Researcher: The target is a GreA/GreB transcription elongation factor C-terminal domain-containing protein from Vibrio.

Target sequence: MEDIYPYENFDIKRRANIGDRVKFFDEERNKSYQIILVSNKKSNPNDGLISIYSYLGSSIFRLSENDNFELYIFGEKRKYKIKNISHEKTINNKR

Starting minibinder: MLSPAERRELERQAVAIGRAYLERQGVSPAEIERRLRRFRAFLRRHPSPPQLDWLHAVAEGRLQ

A model of the two together, with the target as the first chain:
Amino acid sequence: MEDIYPYENFDIKRRANIGDRVKFFDEERNKSYQIILVSNKKSNPNDGLISIYSYLGSSIFRLSENDNFELYIFGEKRKYKIKNISHEKTINNKR
Amino acid sequence: MLSPAERRELERQAVAIGRAYLERQGVSPAEIERRLRRFRAFLRRHPSPPQLDWLHAVAEGRLQ
Repeated sequence: MEDIYPYENFDIKRRANIGDRVKFFDEERNKSYQIILVSNKKSNPNDGLISIYSYLGSSIFRLSENDNFELYIFGEKRKYKIKNISHEKTINNKR
Repeated sequence: MLSPAERRELERQAVAIGRAYLERQGVSPAEIERRLRRFRAFLRRHPSPPQLDWLHAVAEGRLQ
């Protein structure tokens, strides 16, 4: 019965990469956040441009929608869920 | 890559931001020191350095 997944391509989720806008949610604090993944050269945290080599960016890199990740901030574990990943073409992924 | 001196300075600043944040949250002095000790140890082991502007934003509630 499950030898074939005819709709597998429709279920393949985007993996967070440079040039993507990523929205994530902290259920415990009921807060949503978004960032854009960029290279080190383009990093600007005040504008939400987060390097894939930074602590936050590397924790999100290559995750898909509904994946969870954790950060250890100031000695406290914070848990997040990826809610949306969308392509942000104007930033850097075209290079 | 950060030099050893640059990494130590980044750690010092990150811990200072964390201390101020925990004090504002009303965390007891003893618990603050426990959390900051663990945070400092974590920073030393983690291959990706924290971004200080990001830590400031988190501490101030502007960004996660």

Modeller: All structures and binding outcomes here are computed predictions, not laboratory measurements.

Researcher: The first step edits the binder with D53A. What happens?

Modeller: Predicted binding is reduced. Binder D53, in helix 3, rests against target P45, and with alanine there the binder has no reliable placement. The shorter side chain may give up useful contact or polarity. The starting design remains the running best.

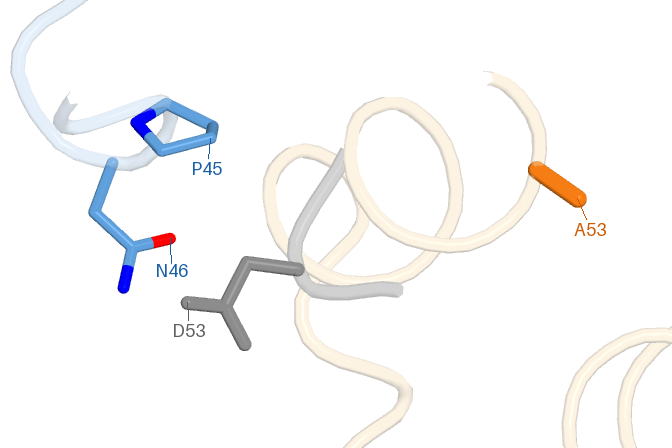
D53A overlaid on the earlier pose, with the old side chain gray, the new one orange, and target P45 and N46 blue. The close-ups each come from a single predicted structure, whose polar contacts are dashed; a bond that most other predictions lack is treated as absent in the text.

Researcher: What about L22F with Q51N?

Modeller: The pair is predicted to be deleterious. Binder L22 in helix 1 only grazes target F74, while binder Q51 in helix 3 hydrogen-bonds to target S43 and lies against P45 and S54. Asparagine keeps the amide but shortens its reach, and phenylalanine adds bulk. The variant's docking is uncertain, and either edit could be responsible.

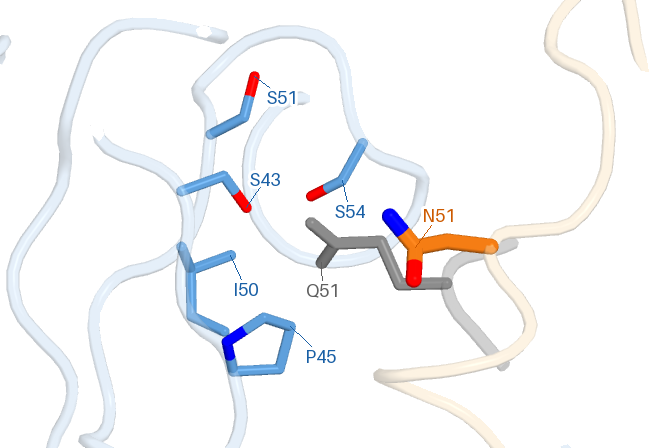
Q51N beside target S43, P45 and S54.

Researcher: And F42P together with Q51D?

Modeller: That gives a predicted loss, with no dependable bound arrangement. Binder F42 in helix 2 meets target Y55 and Y72. Proline removes that aromatic ring and tends to disrupt helices, while aspartate puts a shorter, charged group where glutamine reached target S43. Their effects cannot be separated here.

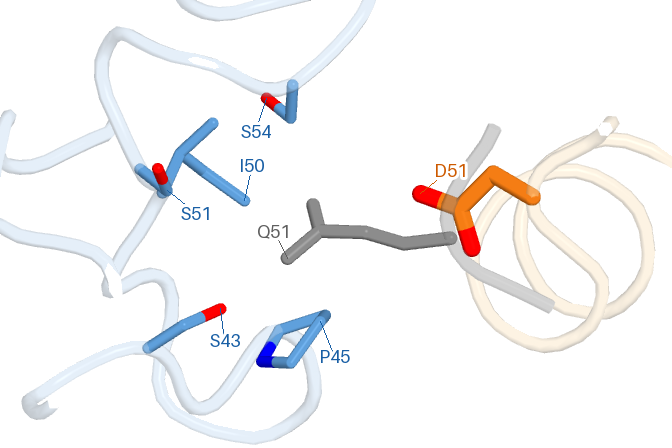
Q51D superimposed on the earlier pose, near target S43, P45 and S54.

Researcher: How does P50Q fare?

Modeller: It makes a poorer predicted binder. Binder P50, early in helix 3, only brushes target Y55, yet the glutamine variant cannot be placed with confidence. So faint a contact does not explain the loss.

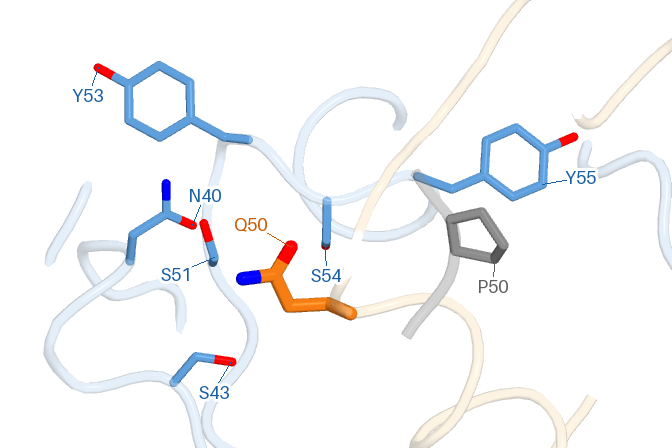
P50Q laid over the earlier pose, with target Y53, S54 and Y55.

Researcher: What does D53M do?

Modeller: It is predicted to be severely damaging. Methionine might seem a good partner for target P45, which binder D53 touches, but no convincing complex emerges. Since alanine also loses, I infer that this position prefers a short polar or acidic side chain to a nonpolar one.

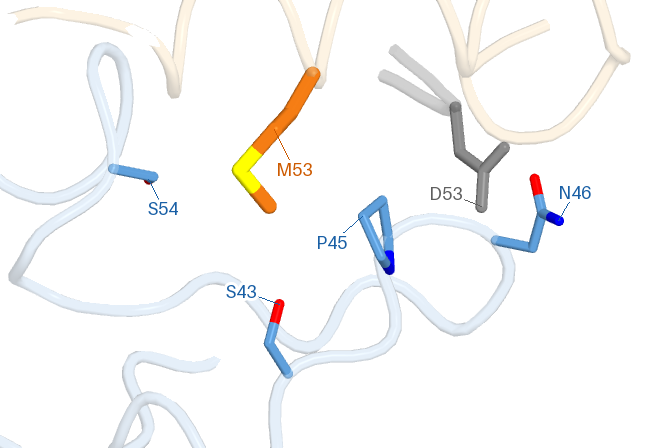
D53M on the earlier pose, beside target S43, P45 and N46.

Researcher: Suppose D53M comes with Q51L?

Modeller: Predicted binding falls below the running best, though less steeply than with D53M alone. Leucine cannot make glutamine's side-chain hydrogen bond to target S43, and both binder positions beside target P45 become nonpolar. With the placement unresolved, the contacts cannot say why leucine softens the loss.

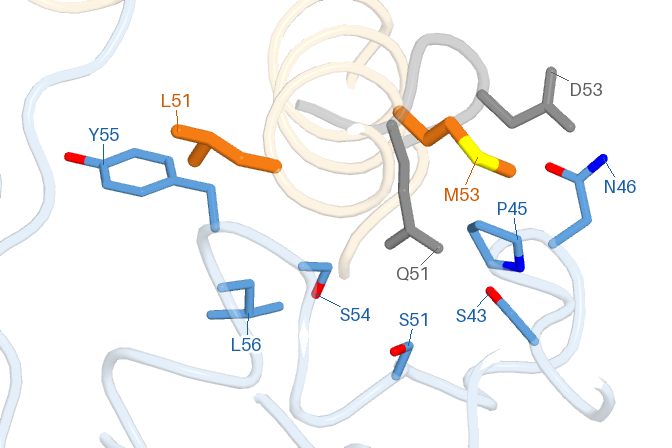
Q51L and D53M overlaid on the earlier pose, near target S43, P45 and S54.

Researcher: What comes of R35S and F39W?

Modeller: A large predicted loss. Both sit in binder helix 2, where R35 skims target F74, G75 and E76, and F39 presses against target I73 and F74. The variant finds no settled position. Tryptophan may be too large for that spot, or serine may forfeit an attraction to the acidic target E76.

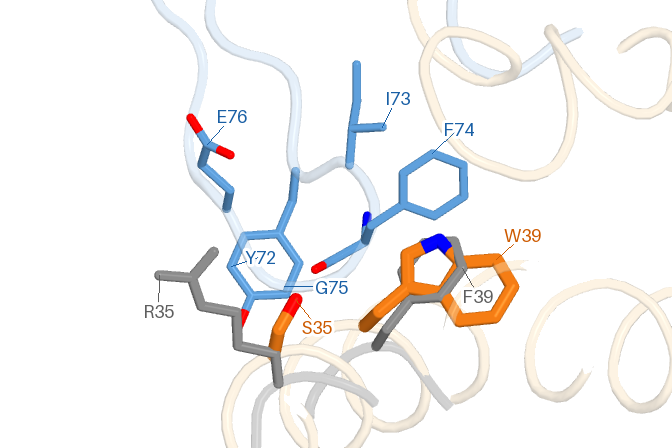
R35S and F39W on the earlier pose, with target I73, F74, G75 and E76.

Researcher: What about Q51W by itself?

Modeller: It is predicted to be deleterious. A bulky ring replaces the binder amide that bonds to target S43, and the docking becomes unreliable. The space beside target P45 and S54 may suit a slender polar group of glutamine's length, which would also fit the losses involving asparagine, aspartate and leucine.

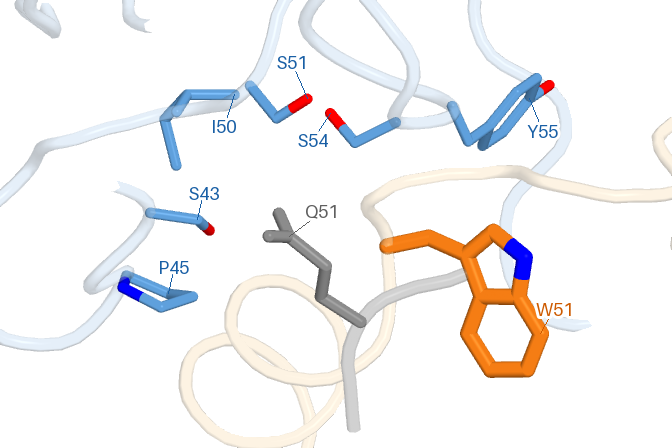
Q51W superimposed on the earlier pose, beside target S43, P45 and S54.

Researcher: And R38Q?

Modeller: Predicted binding is reduced. Binder R38 in helix 2 lies along target Y72 and hydrogen-bonds to both that residue and the backbone of target G75. Glutamine yields no trustworthy pose, perhaps because it lacks arginine's reach and its broad set of hydrogen-bond donors.

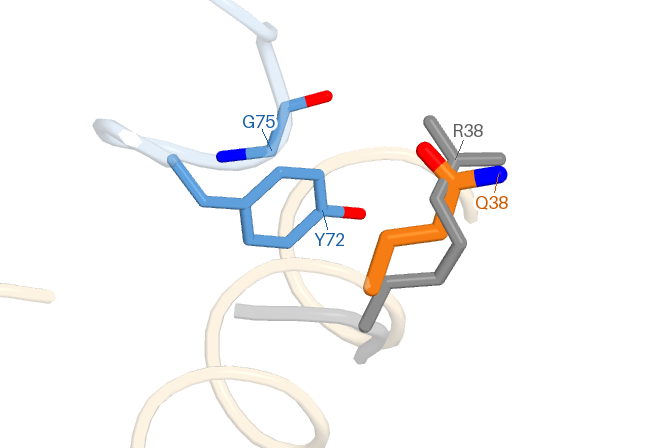
R38Q laid over the earlier pose, with target Y72 and G75.

Researcher: How do R35Q and R38I behave together?

Modeller: They make a much poorer predicted binder, with no clear docking. Isoleucine's side chain cannot replace the hydrogen bonds from binder R38 to target Y72 and G75, and R35Q removes a positive charge near target E76. Both could contribute. The running best is still the starting design.

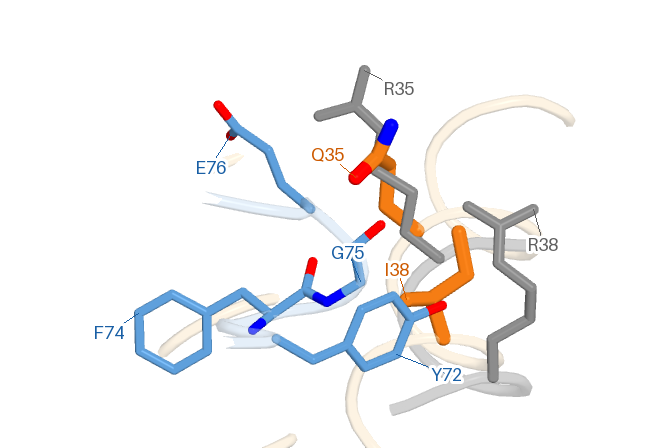
R35Q and R38I on the earlier pose, near target Y72, G75 and E76.

Researcher: What does V58F do?

Modeller: It is predicted to be beneficial and joins the running best. In binder helix 3, valine touches target I73, whereas phenylalanine reaches both I73 and F74. Binder P50 also settles against target Y55. In exchange, binder S48 loses its hydrogen bond to the target Y53 backbone, and binder Q51 loses its bond to target S43 and its contact with P45. Fuller coverage of the hydrophobic patch appears to outweigh those costs.

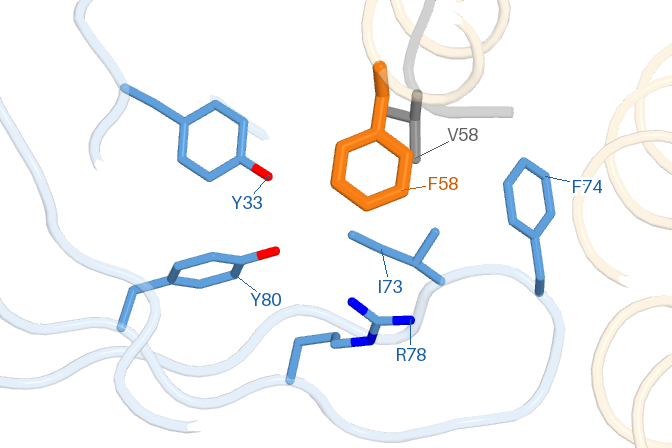
V58F with target Y33, I73 and F74.

Researcher: From there, what about Y21L and F58A?

Modeller: Predicted binding drops sharply. Binder Y21 in helix 1 contacts target F74, and binder F58 covers target I73 and F74. With both rings gone, the binder has no reliable placement. The patch is probably left poorly covered, though each edit's share is unknown.

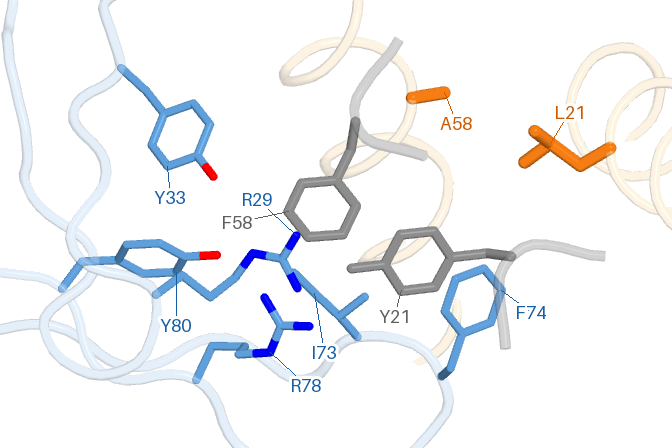
Y21L and F58A near target Y33, I73, F74 and R78.

Researcher: And G18M?

Modeller: That edit is predicted to be strongly deleterious. Binder G18 in helix 1 is just within reach of target F74, and the methionine variant docks uncertainly. Glycine may be useful for the room it leaves, since a long side chain could occupy space the target's ring needs.

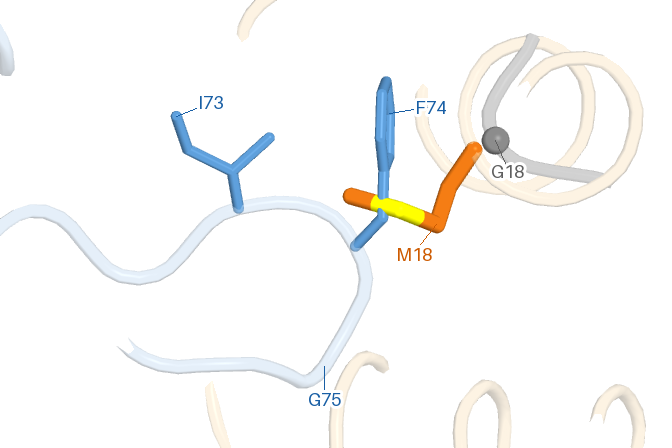
G18M overlaid on the earlier pose, beside target I73, F74 and G75.

Researcher: What happens with F42P and Q51G?

Modeller: The predicted loss is large, and no credible pose remains. In the running best, binder Q51 only grazes target S43 and S54, while binder F42 still meets target Y55 and Y72. Besides removing those side chains, proline and glycine could each destabilize a helix, so neither takes the blame alone.

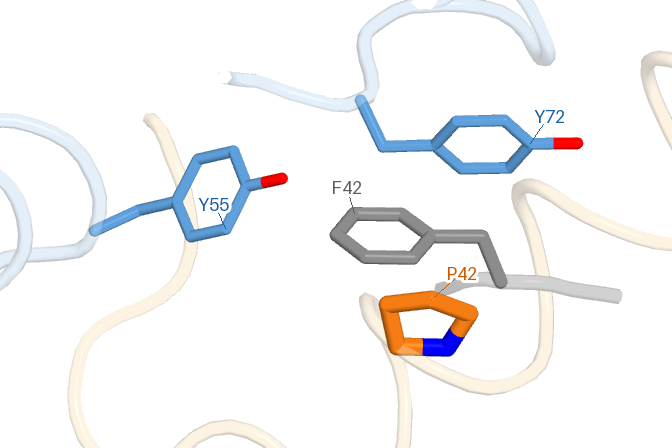
F42P with target Y55 and Y72.

Researcher: How about Q13E with P50A?

Modeller: Predicted binding is greatly improved, and both edits are carried forward. Binder position 13, in helix 1, has no lasting target contact before or after. At binder position 50, proline's contact with target Y55 gives way to alanine's with S54.

Elsewhere, binder F58 gains target Y33, and binder L63 lies against target I35 and forms a backbone-to-backbone hydrogen bond with target Q34. Binder F39 lets go of target I73, and binder W54 of target L71. Replacing the rigid proline may let helix 3 reseat, but this step does not isolate that from the added charge.

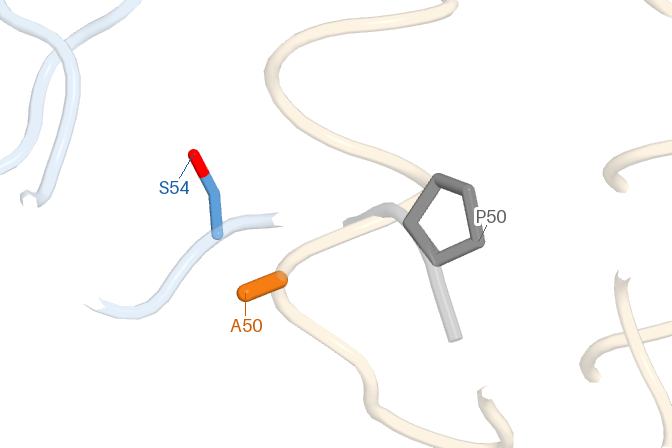
P50A beside target S54, with the old binder laid onto the new pose.

Researcher: What do Y21Q and F39Y give?

Modeller: A far poorer predicted binder, whose position is unresolved. Both binder rings touch target F74, and Y21 by now also hydrogen-bonds to target R78. Glutamine removes a ring, while F39Y adds a hydroxyl that may be costly to bury. Either could spoil the nonpolar surroundings of target F74.

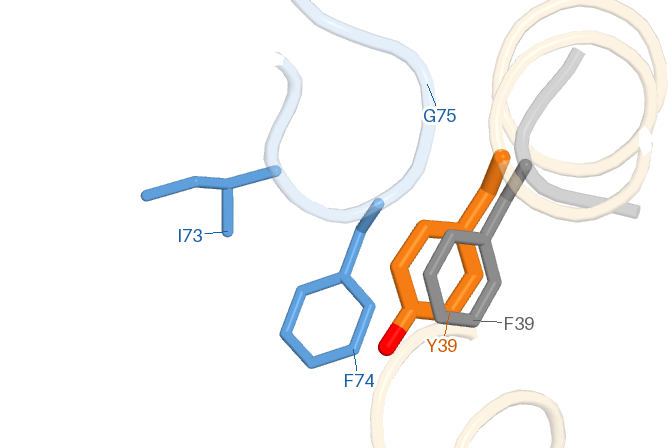
F39Y on the earlier pose, with target I73, F74 and G75.

Researcher: And E9R?

Modeller: It is predicted to be damaging and is not kept. Neither glutamate nor arginine at this site in binder helix 1 touches the target consistently, so the contacts offer no explanation. Reversing the charge might disturb the binder's own electrostatics.

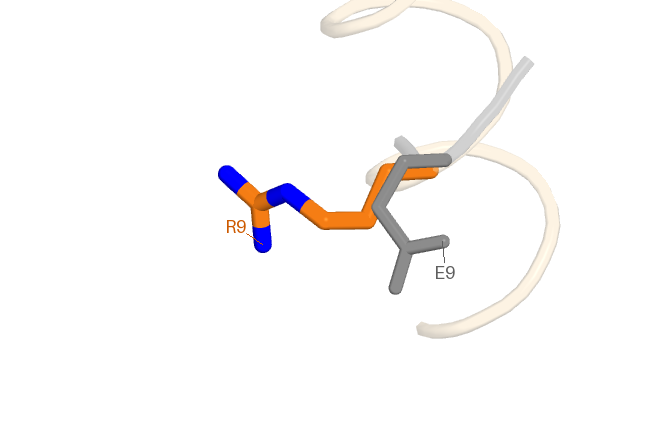
E9R, with no target residue close enough to be drawn.

Researcher: What about W54L with F58S?

Modeller: Predicted binding is greatly reduced. Binder W54 spans target Y55, L56 and I73, and binder F58, a helical turn away, spans target Y33, I73 and F74. The smaller leucine and polar serine leave no dependable complex, plausibly because together they strip much of the hydrophobic face from helix 3.

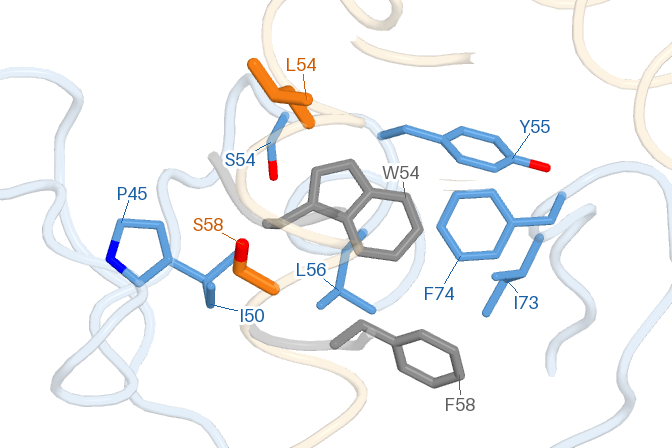
W54L and F58S superimposed on the earlier pose, near target Y55, L56, I73 and F74.

Researcher: How does P47A fare?

Modeller: It brings a predicted gain and enters the running best. This binder loop position makes no persistent target contact with either side chain. New packing appears elsewhere, however, with binder Y21 against target R78, binder L22 against target F74, and binder L63 against target I50. A more flexible loop may let the helices settle more closely.

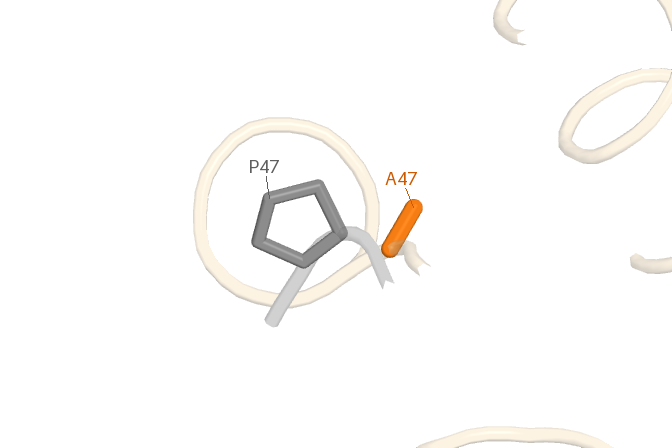
P47A, with no target residue near enough to show.

Researcher: Which design comes out best overall?

Modeller: The one carrying Q13E, P47A, P50A and V58F. It is a far better predicted binder than the start, and its interface is modelled with confidence.

Final sequence: MLSPAERRELEREAVAIGRAYLERQGVSPAEIERRLRRFRAFLRRHASPAQLDWLHAFAEGRLQ

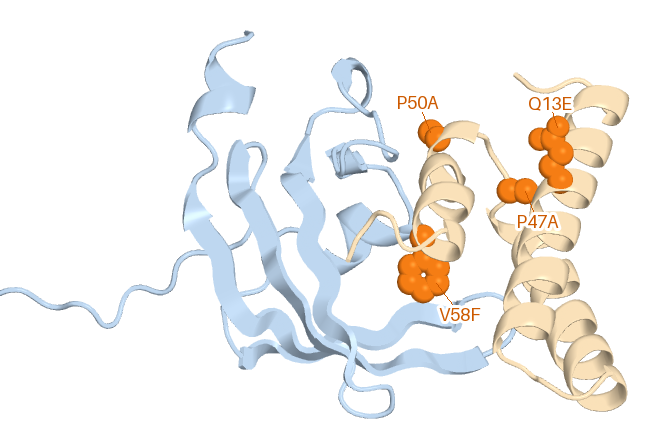
The whole final complex, with the target pale blue, the binder pale orange, and side chains that differ from the start as orange spheres.

Researcher: So what does this target want from a binder?

Modeller: The predictions favor a hydrophobic, largely aromatic enclosure for target F74, built from binder I17, Y21, L22, F39, L55, F58 and A59, with G18 apparently leaving room. At binder position 58, phenylalanine is preferred to valine and extends over target Y33 and I73. Large rings also suit the neighboring surface, where binder W54 covers target P45, Y55, L56 and I73, and binder F42 meets target Y55.

Around that core, they favor polar groups of suitable reach. Binder R35 forms a salt bridge with target E76, and binder R38 hydrogen-bonds to the target G75 backbone. Binder Q51 bonds to the backbone of target Y53 and Y55, and binder D53 to target S43. At the tail, binder L63 pairs its backbone with target Q34 and rests on I35 and I50. Alanine is favored over proline at binder position 47, and at 50 when accompanied by Q13E.

The predictions argue against a bulky residue at binder position 18, a nonpolar one at 53, and the edits R38Q, P50Q, Q51W and E9R. On the less direct evidence of paired edits, they also disfavor proline within helix 2, enlarging F39, and trading the interface's aromatic rings for smaller side chains.